# Design review: a minibinder for a phage tail assembly protein

The binder covers a mostly helical surface of a phage tail assembly protein from Pseudomonadota, where hydrophobic side chains lie among serines, glycines and charged residues.

Target sequence: MAETATQKPGVLKEVKLPSGAQAIFYRRKGVALINAQRKAGGDSSRVAFALLSEIVEVDGKPCLMEDFDEMDLFDVMRLSEELGELGKSGQTPKP

Starting binder: SKEEIEKIKKEAEDVKDKVEKKIKELENDEDGDEDLNKRLIKALKSASKKMQKAVKDFEDDPSNFFYYIQTLAYFGQLMKILKN

Folding the sequences together gives this model.
């Protein structure tokens, strides 16, 4: 029986977006990138949104690649920035 | 792959040129929202610089998917700004 809530390792980070929405970035395996490339259909400019759709939930809800087209400009800019920073420090929970 | 590196390099050069053009448009936009335009110019400059670095890092080490993902992320950020 666990008396203490333990932070799950599936969450890389949580980000409060400029609009006030809450984004959660999940740890994903390499297949997420392959899936994103397939969803983007060879359009390199769309792969980022497809990858975000594999990694991120906004306000507890999964996103489709197309949702980012209608999302607030500054929210998308922040999500894209945070995506680019994920591997920089090896974003791992401390043991 | 070699084809993916060349594709990304070409696309990054095209985006760089569009970013430079957009920055000039925003700098010359006397009727627009000055604070928004300054914020967009700052974002364009920062993301373009980071994109160019990520592309070079990926070219130098193509097996490192971190650099590839960085390049894609900055692509997405820049294209979102450019479409507005």
């Amino acid at each position: 029986m666990a008396e203490t809530a333990t932070q799950k390792p599936g969450v890389l980070k949580e980000v409060k977006l400029p609009s006030g929405a809450q984004a959660i970035f999940y740890r994903r395996k390499g297949v997420a990138l392959i899936n994103a490339q397939r969803k983007a259909g060879g359009d390199s400019s769309r792969v980022a949104f497809a990858l975000l759709s594999e990694i991120v939930e906004v306000d507890g809800k999964p996103c489709l690649m197309e949702d980012f087209d209608e999302m607030d400009l500054f929210d998308v800019m922040r999500l894209s920035e945070e995506l680019g920073e994920l591997g920089k420090s090896g974003q791992t929970p401390k043991p | 792959s070699k084809e993916e590196i060349e594709k990304i390099k070409k696309e990054a050069e095209d985006v760089k040129d569009k970013v430079e053009k957009k920055i000039k448009e925003l700098e010359n936009d006397e009727d627009g929202d000055e604070d928004l335009n300054k914020r967009l110019i700052k974002a364009l400059k920062s993301a373009s610089k980071k994109m160019q670095k990520a592309v070079k890092d990926f070219e130098d080490d193509p097996s490192n998917f971190f650099y590839y993902i960085q390049t894609l992320a900055y692509f997405g950020q820049l294209m979102k700004i450019l479409k507005n």

All structures and binding effects here are computed estimates, untested by experiment.

Binder helix 3 supplies most of the starting interface, meeting target L33, V47, L51, M77 and L83. Helix 2 rests against target F74, while helix 1 hydrogen-bonds to target G42 and S44. Each variant is built on and compared with the best design so far, called the template.

## 1. F75->Y

For F75->Y, predicted binding to the target is higher. On helix 3, the phenylalanine lies against target S44, and tyrosine extends that contact to S45. Its hydroxyl plausibly suits this polar patch, although binder K80 loses a hydrogen bond to the target M71 backbone. This variant becomes the template.

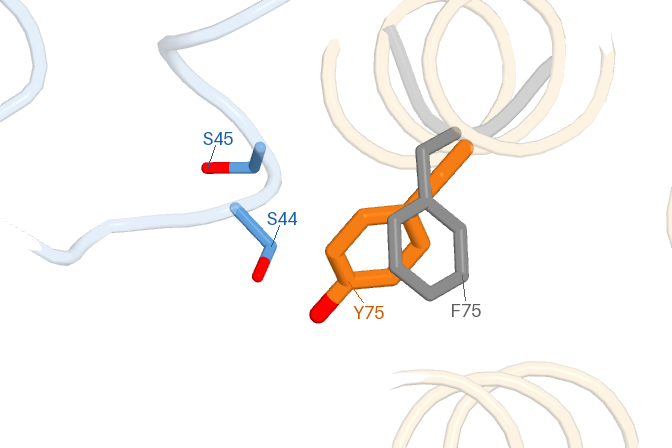
F75->Y beside target S44 and S45, with the old side chain gray, the new one orange and target residues blue. In every panel, a dashed line is a polar contact in that particular model; the text counts only contacts that most of the models share.

## 2. R39->A

R39->A probably makes a worse binder, according to the prediction. Both side chains contact target F74 from helix 2, but the long arginine may cover the aromatic ring better than a methyl group can. A new hydrogen bond from binder Q77 to the target M77 backbone does not compensate, and R39 stays.

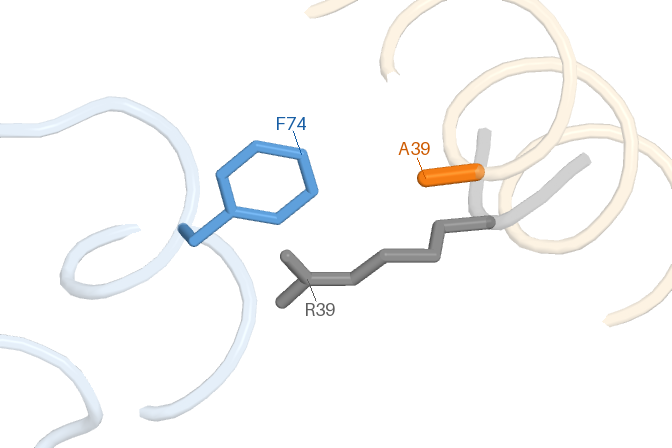
R39->A next to target F74.

## 3. Y75->N + I81->L

The takeaway for Y75->N + I81->L is that predicted binding deteriorates sharply. In the template, these helix 3 residues meet target S44 and S45, and target M77, respectively. The variant has no reliable bound arrangement. Removing the ring or reshaping the hydrophobic contact could be responsible, and neither change is kept.

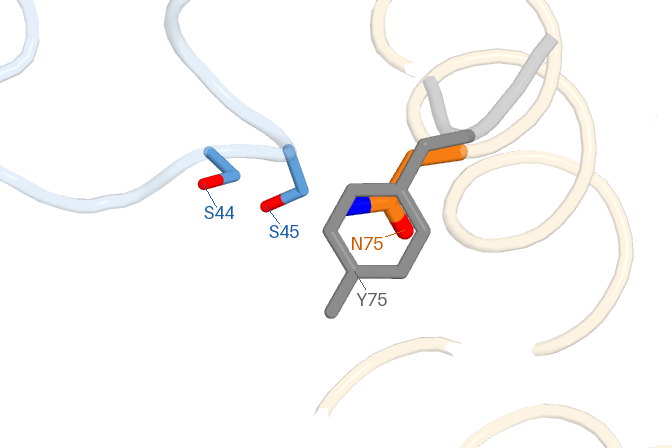
Y75->N with target S44 and S45.

## 4. K50->M + I81->L

The K50->M + I81->L pair is predicted to hurt binding badly. Methionine removes a helix 2 charge that only grazes target E81 and E85, while leucine again replaces the isoleucine against target M77. The binder cannot be placed with confidence. The recurrence of I81->L makes it a suspect, though it is not tested alone. The template stands.

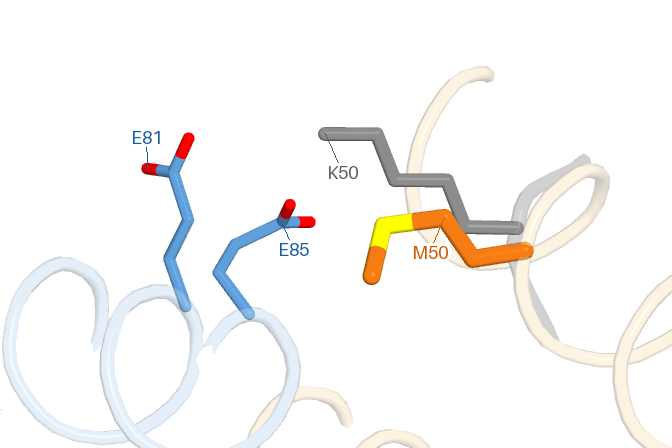
K50->M near target E81 and E85, with the variant overlaid on the template's pose.

## 5. G76->W + Q77->Y

For G76->W + Q77->Y, computed binding is much lower. On helix 3, G76 lightly touches target S45 and F49, and Q77 sits against target M77 and S80. No dependable pose emerges with the aromatic replacements. Crowding is a reasonable inference, especially where tryptophan replaces a residue with no side chain. Both changes are dropped.

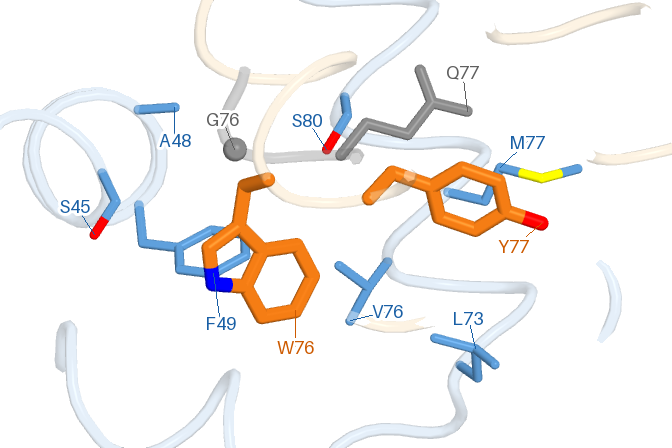
G76->W + Q77->Y among target S45, F49, M77 and S80.

## 6. K7->E + F66->L

K7->E + F66->L is expected to give a far worse binder. On helix 1, K7 hydrogen-bonds to the target G42 backbone, whereas glutamate, which cannot donate to a carbonyl, merely brushes target S44. On helix 3, L66 reaches target G87 where F66 has no stable contact. Binder Q77 also leaves target S80. The lost hydrogen bond may matter, but the changes are confounded, and neither is retained.

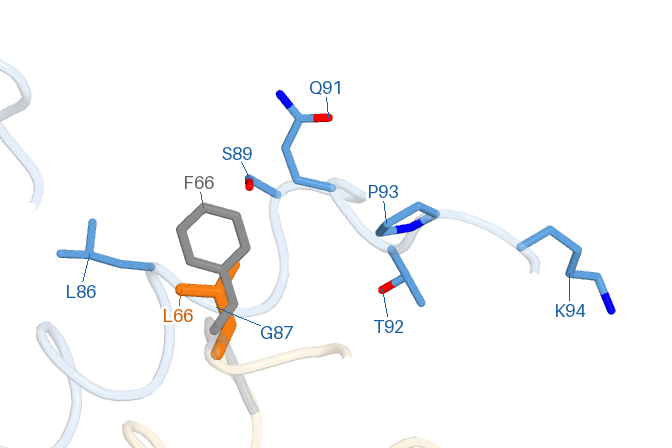
F66->L near target G87, T92 and P93.

## 7. Q77->K + M79->V

The takeaway for Q77->K + M79->V is that modeled binding improves. On helix 3, lysine preserves the contacts with target M77 and S80 and adds a salt bridge to target E81. Valine contacts target S45 as methionine does, and binder Y74 now also meets target E81. The charge pairing is an attractive explanation, though valine may contribute. Both changes enter the template.

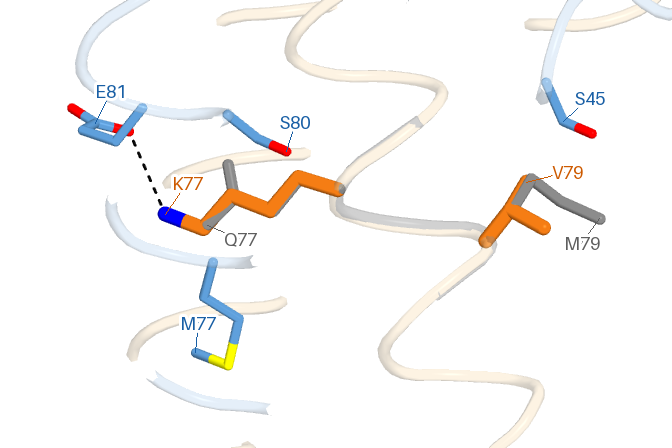
Q77->K + M79->V with target S45, M77, S80 and E81.

## 8. I69->L

The I69->L change greatly hurts predicted binding. From helix 3, isoleucine spans target L33, L51 and L83, but leucine holds only L51, and the binder shifts. Binder Y68 loses target L33 and its hydrogen bond to Q37, and binder L36 leaves target F74.

New contacts do not make up for this: binder A43 and A47 meet target F74 and M77, and binder N64 hydrogen-bonds to the target G87 backbone. Since the two residues are isomers, the position of the branch appears important for seating the helix. I69 stays.

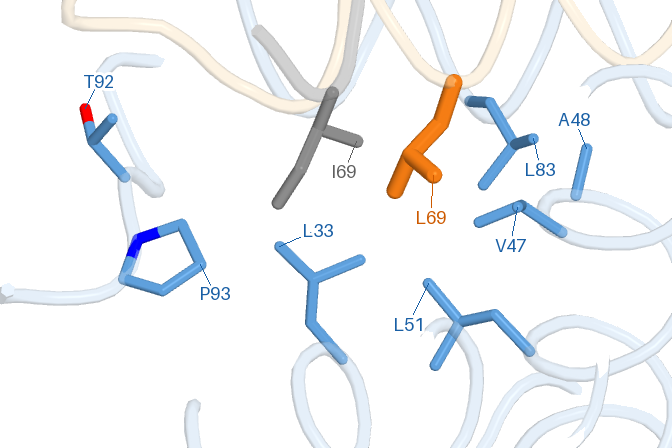
I69->L among target L33, L51 and L83.

## 9. K77->S + N84->R

For K77->S + N84->R, expected binding is lower. Serine only skims target V76, M77 and S80, giving up lysine's packing and its salt bridge to target E81. At the binder's terminus, arginine touches target L73 just as asparagine does. Binder Y74 loses target E81 and G84, while binder A43 gains target M77. Shortening position 77 is a likely but unisolated cause. The template is unchanged.

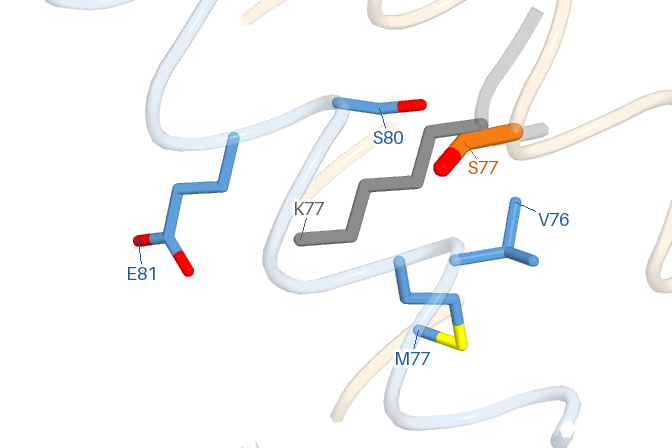
K77->S facing target V76, M77, S80 and E81.

## 10. A73->V + V79->Y

A73->V + V79->Y is modeled as a much worse binder. On helix 3, V73 adds target S80 to alanine's contact with L83, and Y79 remains on target S45. Binder F66 gains target K88, but binder I69 loses target L51 and L83, and binder K50 loses its salt bridge to target E81. Binder K83 also nears the like-charged target R46. The added bulk may lever the helix out of its seat, and the pair is set aside.

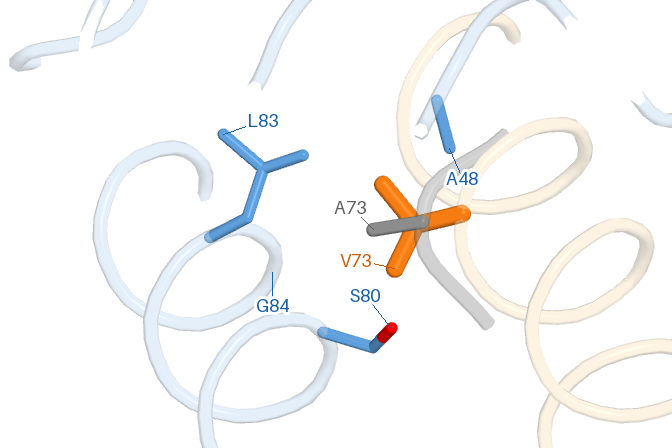
A73->V beside target A48, S80, L83 and G84.

## 11. Y75->L + I81->H

The takeaway for Y75->L + I81->H is a steep fall in predicted binding. Leucine removes the ring and hydroxyl beside target S44 and S45, and histidine replaces the aliphatic partner of target M77 with a polar ring. Either could be a poor match, but no trustworthy pose is available to distinguish them. The template keeps Y75 and I81.

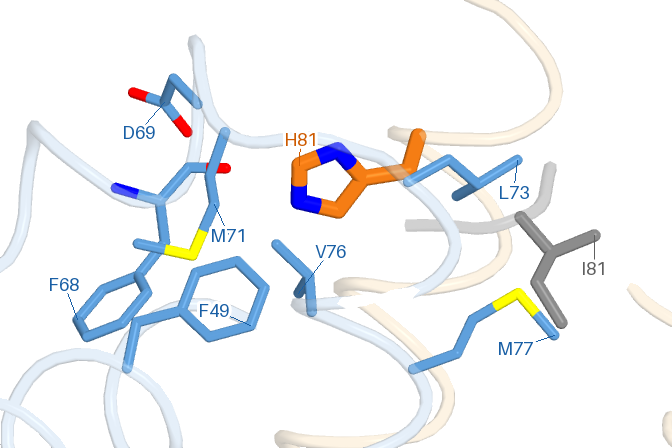
I81->H near target L73, V76 and M77, with the variant overlaid on the template's pose.

## 12. K50->Q + A73->Y

The K50->Q + A73->Y pair severely hurts computed binding. Glutamine lacks the charge for lysine's salt bridge to target E81, and tyrosine is far larger than the alanine tucked against target L83. The bound position becomes uncertain. Limited room at binder position 73 would fit both this result and variant 10, although each includes another change. Neither substitution is adopted.

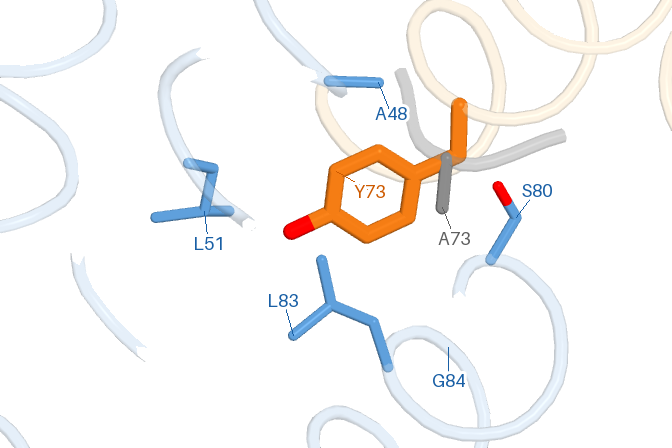
A73->Y among target A48, L51, S80, L83 and G84.

## 13. F66->N + N84->Q

For F66->N + N84->Q, modeled binding is higher. In the current template, F66 lies against target G87 and T92. Asparagine keeps G87, adds G90 and hydrogen-bonds to T92, suggesting that a small polar group suits this end of the target helix and the loop beyond. Binder Q84 maintains the contact with target L73.

Binder Q70 moves its backbone hydrogen bond and packing from target G84 to G87, also touching K88, while binder Y74 loses its packing against target E81. Both changes go forward, with their separate contributions unknown.

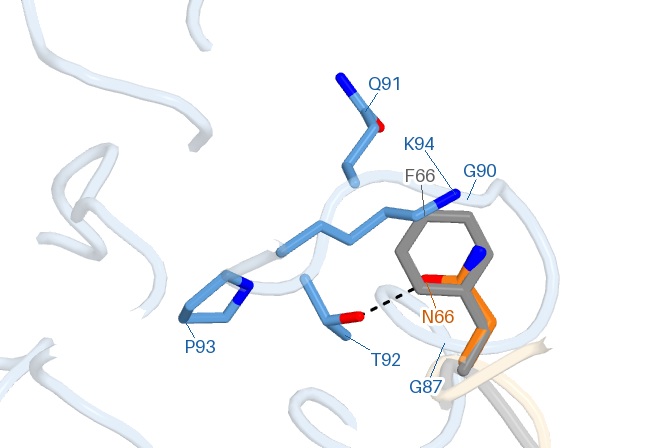
F66->N alongside target G87, G90 and T92.

## 14. Q70->W + A73->H

Q70->W + A73->H is predicted to be a far worse binder. Tryptophan replaces the glutamine that bonds to the target G87 backbone and rests on K88, while histidine enlarges the alanine facing target L83. The complex has no well-defined pose, perhaps because rings on successive helical turns prevent close approach. The template stands.

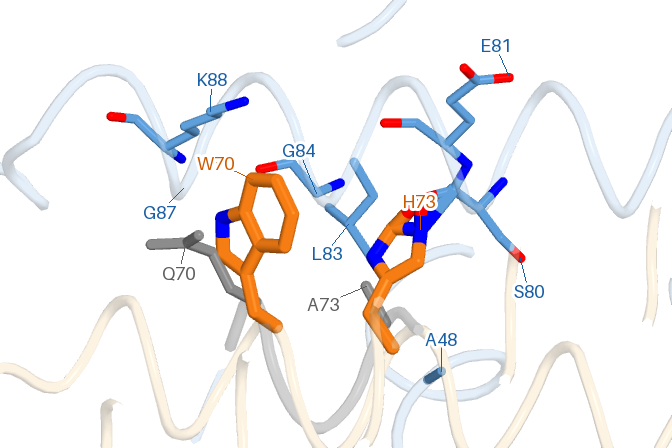
Q70->W + A73->H opposite target L83, G84, G87 and K88.

## 15. Y74->K

The takeaway for Y74->K is that expected binding deteriorates greatly. On helix 3, tyrosine lies over target G84 and hydrogen-bonds to target E85. With lysine, no convincing placement is found, despite the acidic neighborhood. Glycine leaves a shallow surface that a flat ring probably covers better than a flexible charged chain. Y74 is retained.

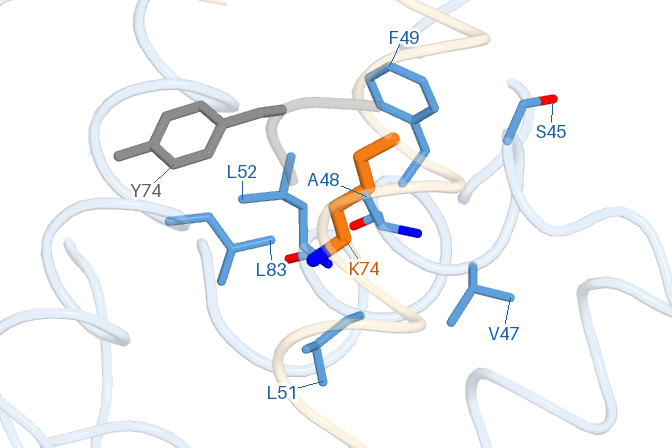
Y74->K overlaid on the template's pose, with target residues including A48, F49, L51 and L83.

## 16. R39->L + K77->F

The R39->L + K77->F pair hurts predicted binding. Leucine still meets target F74, but neighboring binder L40 loses that contact. Phenylalanine rests on target V76 and M77, giving up S80 and the E81 salt bridge. Binder Q70 regains target G84, but the binder K50 salt bridge to target E85 and the binder N66 hydrogen bond to target T92 disappear. Extra hydrophobicity seems not to repay the polar losses, and both changes are discarded.

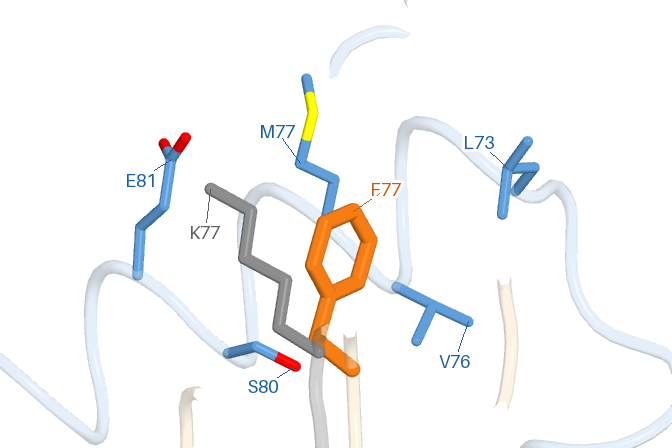
K77->F near target V76, M77, S80 and E81.

## 17. L72->I

For L72->I, computed binding is higher. On helix 3, leucine touches target S44 and V47, whereas isoleucine touches V47 and A48. Moving the branch appears to give the side chain more uniformly nonpolar partners. The gain comes despite binder K50 losing its salt bridge to target E85, and the change is kept.

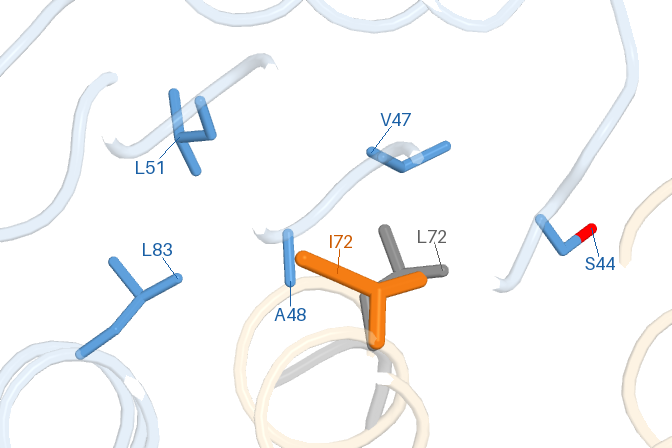
L72->I beside target S44, V47 and A48.

## The resulting design and what the target favors

Variant 17 is the best overall, with far better predicted binding than the start and a confidently modeled interface. It carries F66->N + L72->I + F75->Y + Q77->K + M79->V + N84->Q.

Final sequence: SKEEIEKIKKEAEDVKDKVEKKIKELENDEDGDEDLNKRLIKALKSASKKMQKAVKDFEDDPSNFNYYIQTIAYYGKLVKILKQ

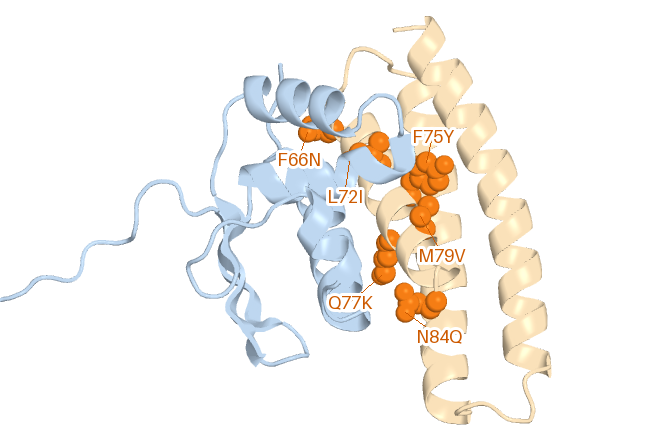
The final complex, with the target pale blue, the binder pale orange and side chains that differ from the start as orange spheres.

The predictions favor a closely fitted helix 3, and single changes give the clearest guidance. They support isoleucine at binder position 69 against target L33, L51 and L83, and at position 72 against target V47 and A48. Leucine is not an equivalent at either site. They also support tyrosine at binder position 74 over target G84, tyrosine at 75 beside target S44 and S45, and arginine over alanine at 39 against target F74.

Evidence from paired changes is less certain. It favors binder K77 and K50 near target E81, a small hydrogen-bonding residue such as N66 by target T92, and binder I81 against target M77. It also suggests preserving binder K7 and Q70 as hydrogen-bond donors to the target backbone. Binder V79 and Q84 accompany gains but have no isolated benefit.

The predictions argue against adding bulk at binder positions 70, 73 and 76, removing the rings at 74 and 75, or giving up the positive charge at 77. They favor small residues where the helices approach closely, precisely shaped hydrophobic side chains in the center, and polar partners around the edge.